# Tuning a helical minibinder against a beta-eliminating lyase/threonine aldolase domain

The site posed a problem of mixed chemistry: leucines and prolines offered nonpolar surface, but lay among arginines, lysines and exposed backbone groups that are costly to bury without polar partners. It belonged to a bacterial aromatic amino acid beta-eliminating lyase/threonine aldolase domain-containing protein.

Target sequence: MLRKHGAEGLRNRLRRDLANAQWLKQQVDAEAHWERVAPVPLQTVCVRYHPPGMSTEQANQHMQNWVQRINESGKAYLTPAMLKQRWMVRVSIGSLLTEREDVTAVWELMKSEARR

Starting binder, 94 residues: NDDFDFDKELSKLATEMNEDLKSVFKIVISGKTSELKKLEAVYKLNEKLNKRQDKFMKRFSKDEKSSDEDEEKVMKLFEKIEKKFYKIVEIALQ

All structures and effects on binding were computed, and none was tested experimentally. Each step changed the reference, meaning the best design so far, and was compared with it. Residues belong to the binder unless marked as the target's.

## Step 1: E40Q and V89A

E40, in helix 2, grazed target L10, while V89, in helix 3, packed against target L14. The variant ranked better and became the reference. Q40 rested on target L2, and A89 only brushed target L14 and L18. Removing a charge beside nonpolar surface may have helped, but neither change was isolated.

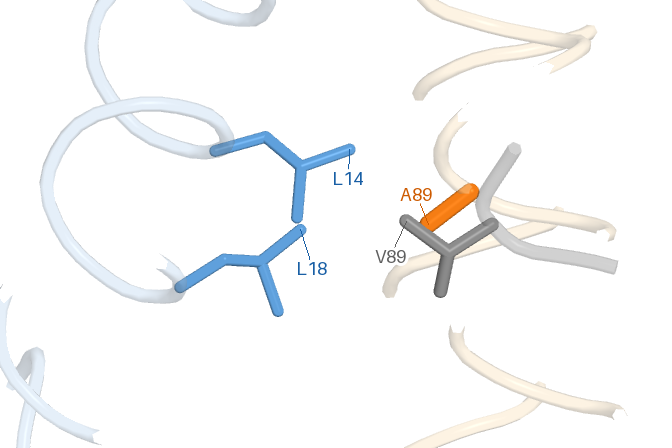
V89A beside target L14 and L18, with the old side chain gray, the new one orange and target residues blue. Dashes in these pictures mark polar contacts in a single prediction; the text follows the consensus of the predictions, so the two can differ.

## Step 2: D54F and S67T

D54, in helix 2, formed a salt bridge with target R90; loop residue S67 had no lasting contact. The pair underperformed in silico. F54 lay against R90, and T67 stayed off the target. Leaving the arginine without its acidic partner was a likely cost, and hydrogen bonds from Y43 and Y86 also disappeared.

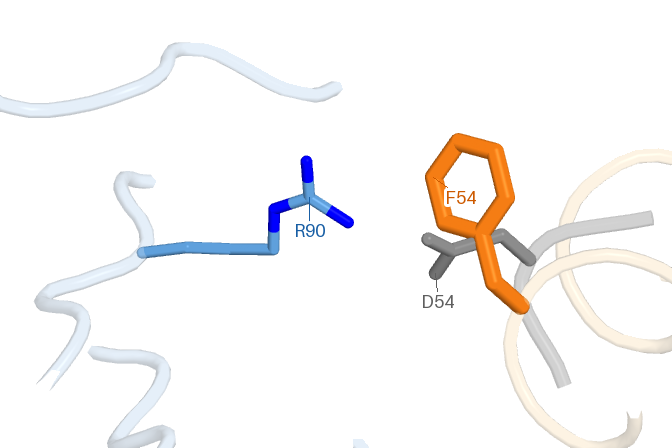
D54F beside target R90.

## Step 3: N50Q and D54F

N50, in helix 2, skimmed target P41 and L42, a turn from D54 and its salt bridge. This design was a poorer predicted binder. Q50 hydrogen-bonded to target T44 and Y86 to target Q22, but these gains apparently did not offset trading the charge pair at target R90 for phenylalanine packing.

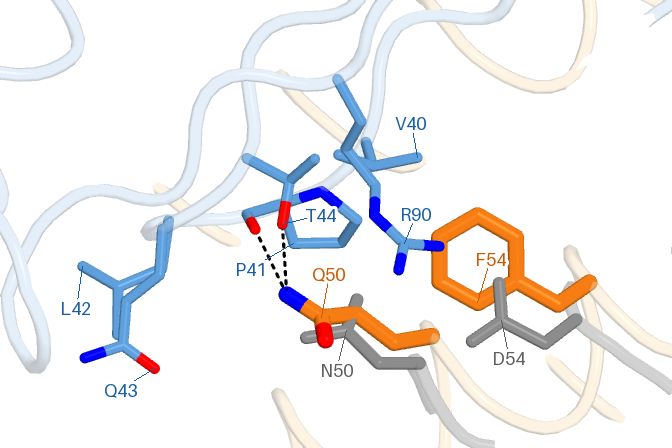
N50Q and D54F with target V40 through T44 and R90.

## Step 4: E35R, Q53R and D63E

In helix 2, E35 paired with target R11 and touched target A7, while Q53 rested on target P41. The backbone of loop residue D63 hydrogen-bonded to target K84. The changes were predicted to destabilize the complex greatly. R35 put a positive charge beside R11, plausibly turning attraction into repulsion. R53 lay on target V40, and E63 lost contact.

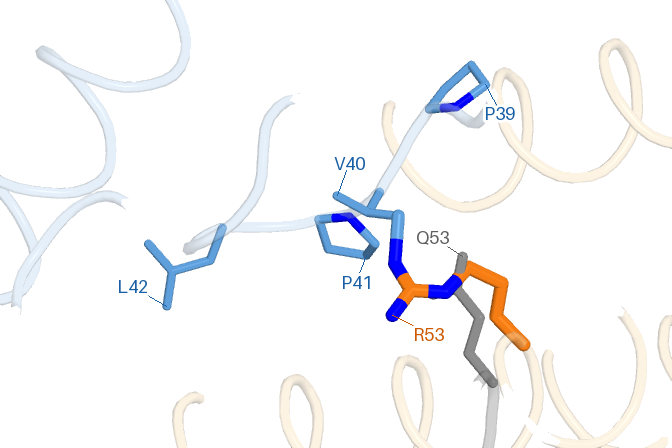
Q53R with target P39 through L42.

## Step 5: N18L, D20L and N50Q

N18 and D20, in helix 1, had no persistent target contacts, and N50 lightly met target P41 and L42. The ranking was essentially unchanged, so the reference stayed. Both leucines remained off the interface. Q50 hydrogen-bonded to target T44 and the target P41 backbone, without evident net benefit.

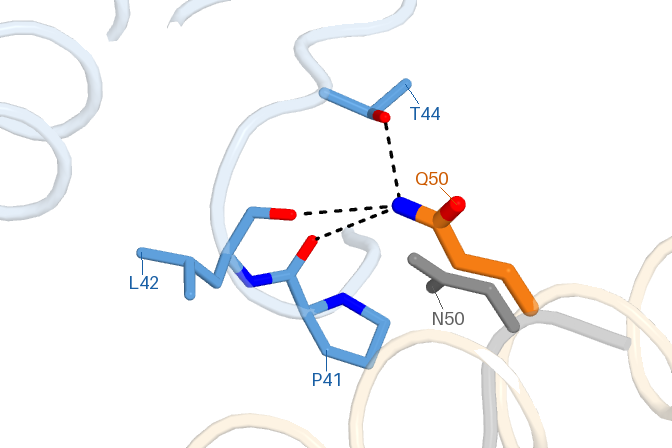
N50Q with target P41, L42 and T44.

## Step 6: N46A, D54F and M57E

Along helix 2, N46 touched target L42 and hydrogen-bonded to target Q43, D54 paired with target R90, and M57 covered target L83. The combination ranked far better and became the reference.

A46 retained the L42 contact, and F54 spread across target V40, T44 and R90. E57 still touched L83 and took over the salt bridge to R90. Y43, Q53 and S61 also gained hydrogen bonds to target backbone. Compared with steps 2 and 3, this suggested that phenylalanine paid off once another acid served the arginine, although N46A may have contributed.

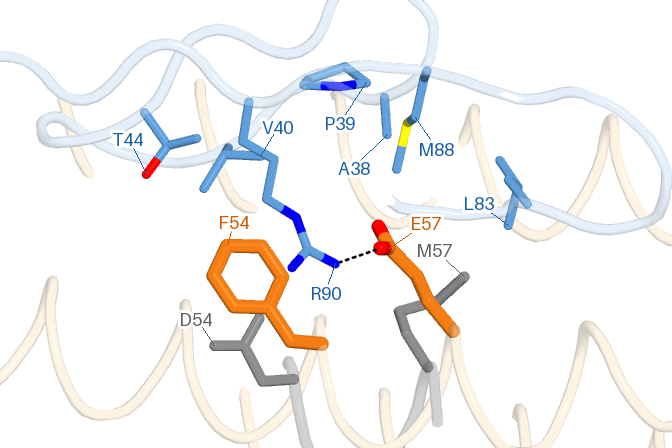
M57E and D54F with target V40, T44, L83, R90 and nearby residues.

## Step 7: L49M, E79A and E82R

L49, in helix 2, packed against target P41. In helix 3, E79 and E82 touched target P39, and E82 also paired with target K25. The variant underperformed by a wide margin in silico. M49 kept its contact, and A79 nearly lost its own. R82 approached target K25 and R36, making repulsion the likeliest explanation.

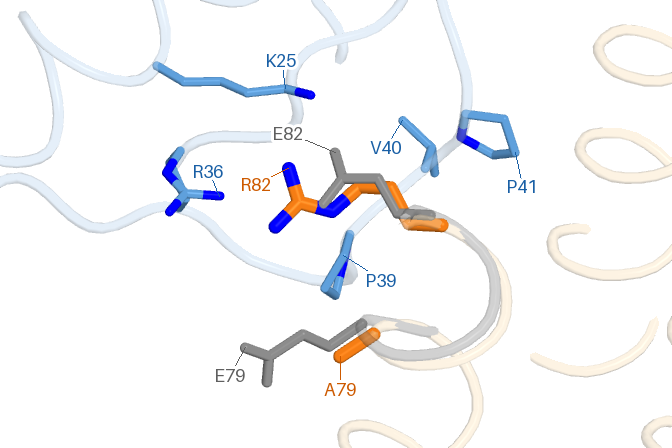
E82R and E79A with target K25, R36 and P39 through P41.

## Step 8: L39Q and F78A

L39, in helix 2, nestled against target A7, L10 and R11; F78, in helix 3, covered target A38 and P39. The changes were predicted to weaken binding substantially. Q39 hydrogen-bonded to the R11 backbone but left A7, while A78 retained only P39. Both probably gave up useful nonpolar burial.

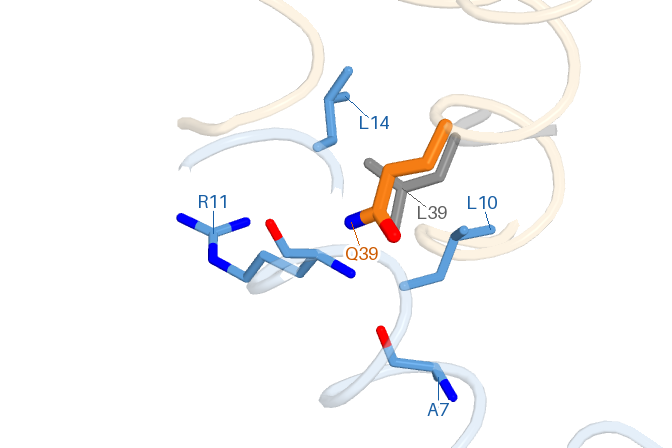
L39Q with target A7, L10, R11 and L14.

## Step 9: L36E, E47V and F54L

In helix 2, L36 touched target A7, E47 had no stable contact, and F54 spanned target V40, T44 and R90. The design ranked worse. E36 placed a charge against target G6 and A7, V47 remained unengaged, and L54 reached only R90. Poorly matched polarity or reduced packing could each have been responsible.

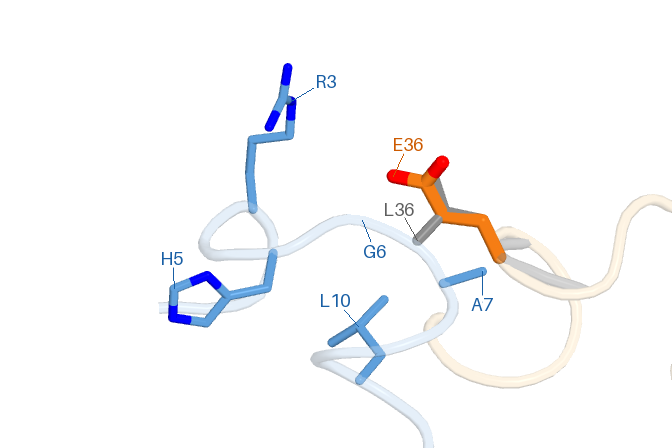
L36E with target G6, A7 and nearby residues.

## Step 10: E57V, F60N and F85A

E57 touched target L83 and paired with target R90. F60, also in helix 2, covered target L83 and K84, while F85, in helix 3, lay on target P41 and L42. A poorer predicted binder resulted. V57 packed against target L83 and M88 without the salt bridge, N60 disengaged, and A85 kept its neighbors with less bulk. R90 again lacked its acid, a plausible cost alongside the missing rings.

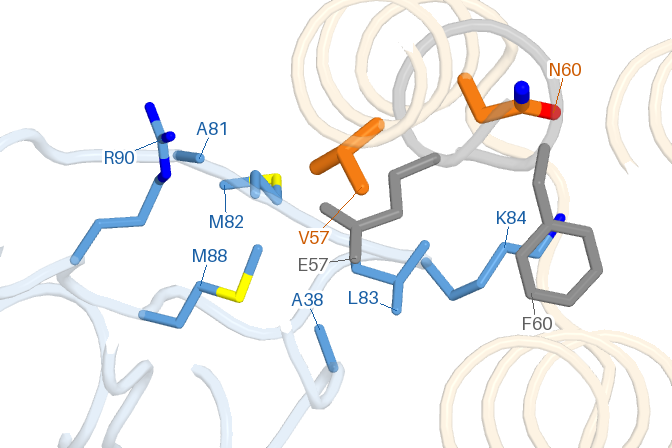
E57V and F60N with target L83, K84, M88, R90 and nearby residues.

## Step 11: E35P, F60Q and L93I

E35 paired with target R11, and F60 covered target L83 and K84. L93, ending helix 3, packed against target R11, L14 and R15. The variant ranked much worse. I93 kept that packing, but P35 and Q60 scarcely reached their neighbors. The lost salt bridge and aromatic contact probably mattered, and proline may have disturbed the helix.

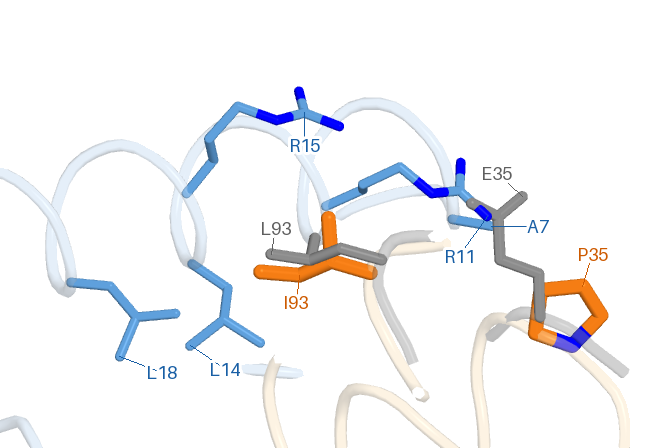
L93I and E35P with target A7, R11, L14, R15 and L18.

## Step 12: F54Y and F60Y

F54 lay across target V40, T44 and R90, and F60 across target L83 and K84. Adding both hydroxyls was predicted to destabilize the complex. Y60 preserved its contacts, whereas Y54 held none steadily, suggesting that position 54 was the less tolerant one.

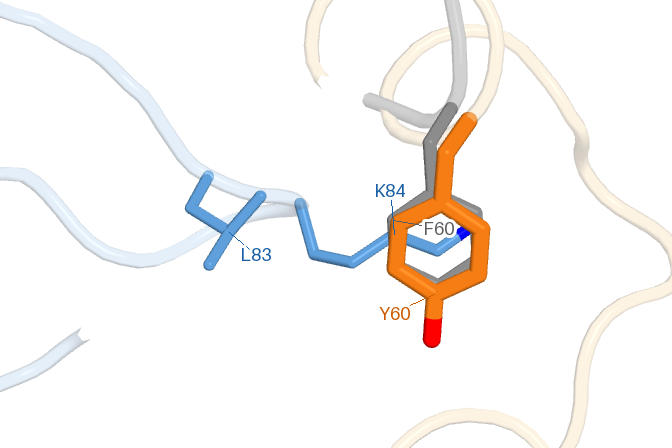
F60Y with target L83 and K84.

## Step 13: N50Q, E71H and Y86N

N50 now rested on target V40. In helix 3, E71 paired with target R86, and Y86 packed against target L18. This variant outperformed the reference in silico and replaced it.

Q50 kept V40 and hydrogen-bonded to target Q43 and the target P41 backbone. H71 traded the salt bridge for packing on target K84, and N86 only grazed L18. Glutamine's reach may have helped in this background, but N50Q had brought no evident gain in steps 3 and 5, so the credit remained shared.

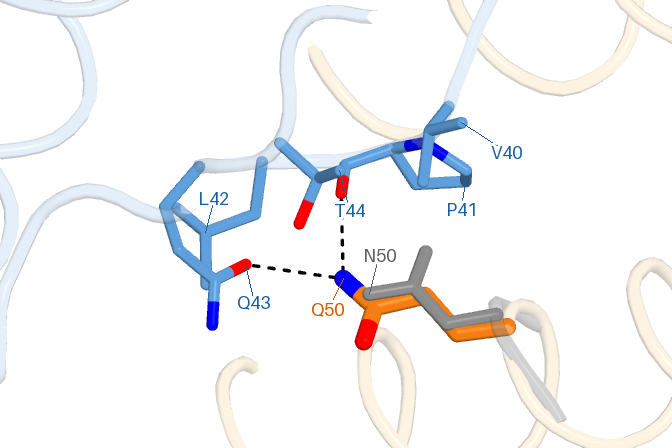
N50Q with target V40 through T44.

## Step 14: Q50N and A89R

Q50 hydrogen-bonded to target P41 and Q43, while A89 sat lightly by target L14 and L18. The result was a far poorer predicted binder. The shorter N50 lost both bonds. R89 pressed against target L18 and L42, and neighboring Y43 lost its hydrogen bond to the L14 backbone. A bulky charge among leucines may have compounded the loss at position 50.

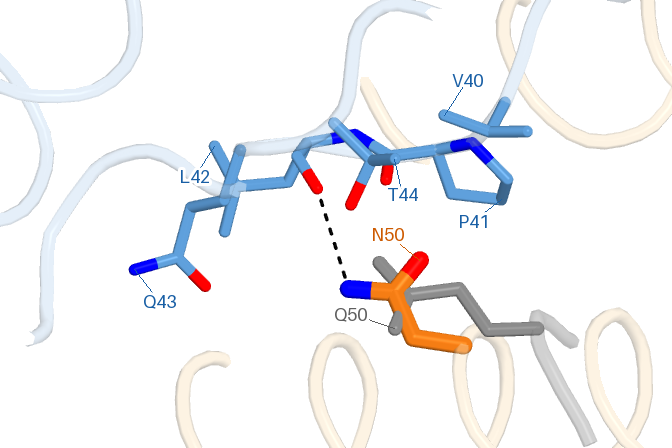
Q50N with target V40 through T44.

## Step 15: Q53L, S61W and F78W

Q53 hydrogen-bonded to the backbone of target P39, and S61, in helix 2, to that of target M82 and K84. F78 covered target A38 and P39. The changes were predicted to weaken binding sharply. L53 and W61 replaced their bonds with packing. W78 gained a bond to the target V40 backbone, but Q50 lost its hydrogen bonds. Added bulk apparently could not replace the polar fit.

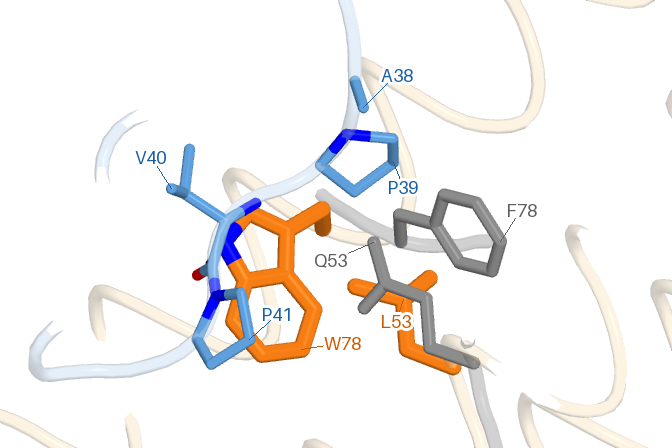
F78W and Q53L with target A38 through P41.

## Step 16: E82K, F85K and A89L

Along helix 3, E82 paired with target K25, F85 covered target P41 and L42, and A89 brushed target L14 and L18. The design ranked far worse. Its placement on the target was too uncertain to assign contacts. Repulsion from K25 and a charge replacing nonpolar packing were possible causes only.

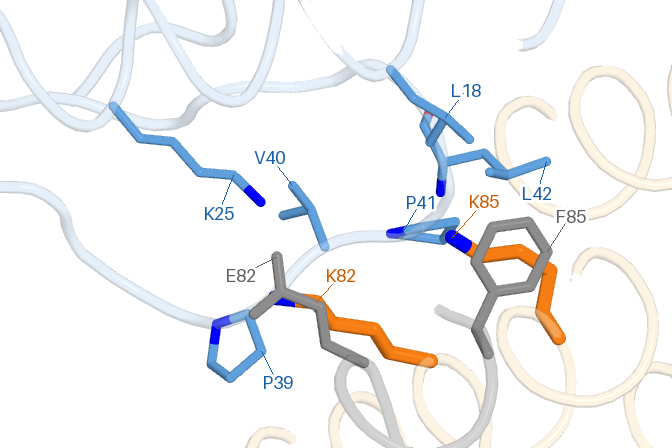
E82K and F85K with target L18, K25 and P39 through L42.

## What the target wants from a binder

The best design came from step 13 and carried E40Q, N46A, N50Q, D54F, M57E, E71H, Y86N and V89A. It ranked far better than the start, with a confidently modeled interface.

Final sequence: NDDFDFDKELSKLATEMNEDLKSVFKIVISGKTSELKKLQAVYKLAEKLQKRQFKFEKRFSKDEKSSDEDHEKVMKLFEKIEKKFNKIAEIALQ

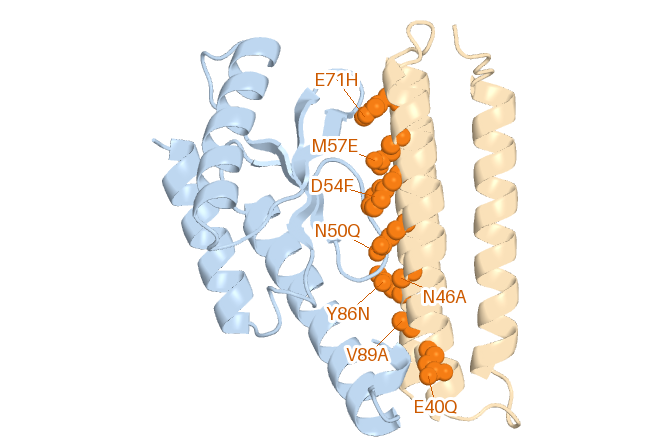
The final complex, with the target pale blue, the binder pale orange and side chains differing from the start as orange spheres.

The predictions favored acids at binder positions 35, 57 and 82, facing target R11, R90 and K25. They favored nonpolar cover from L36, L39, Y43 and L93 along the target helix bearing A7, L10 and L14. Phenylalanines suited positions 54, 78 and 85 around target A38 through L42, and an aromatic ring suited position 60 over target L83 and K84. Polar Q50, Q53 and S61 met exposed target backbone, while alanine sufficed at 46 and 89.

The predictions argued against placing positive charges beside the target's basic residues, leaving target R90 without an acid, shrinking the nonpolar anchors or making them polar, and swapping backbone hydrogen bonds for bulk. Because changes came in groups, these preferences remained inferences about each position.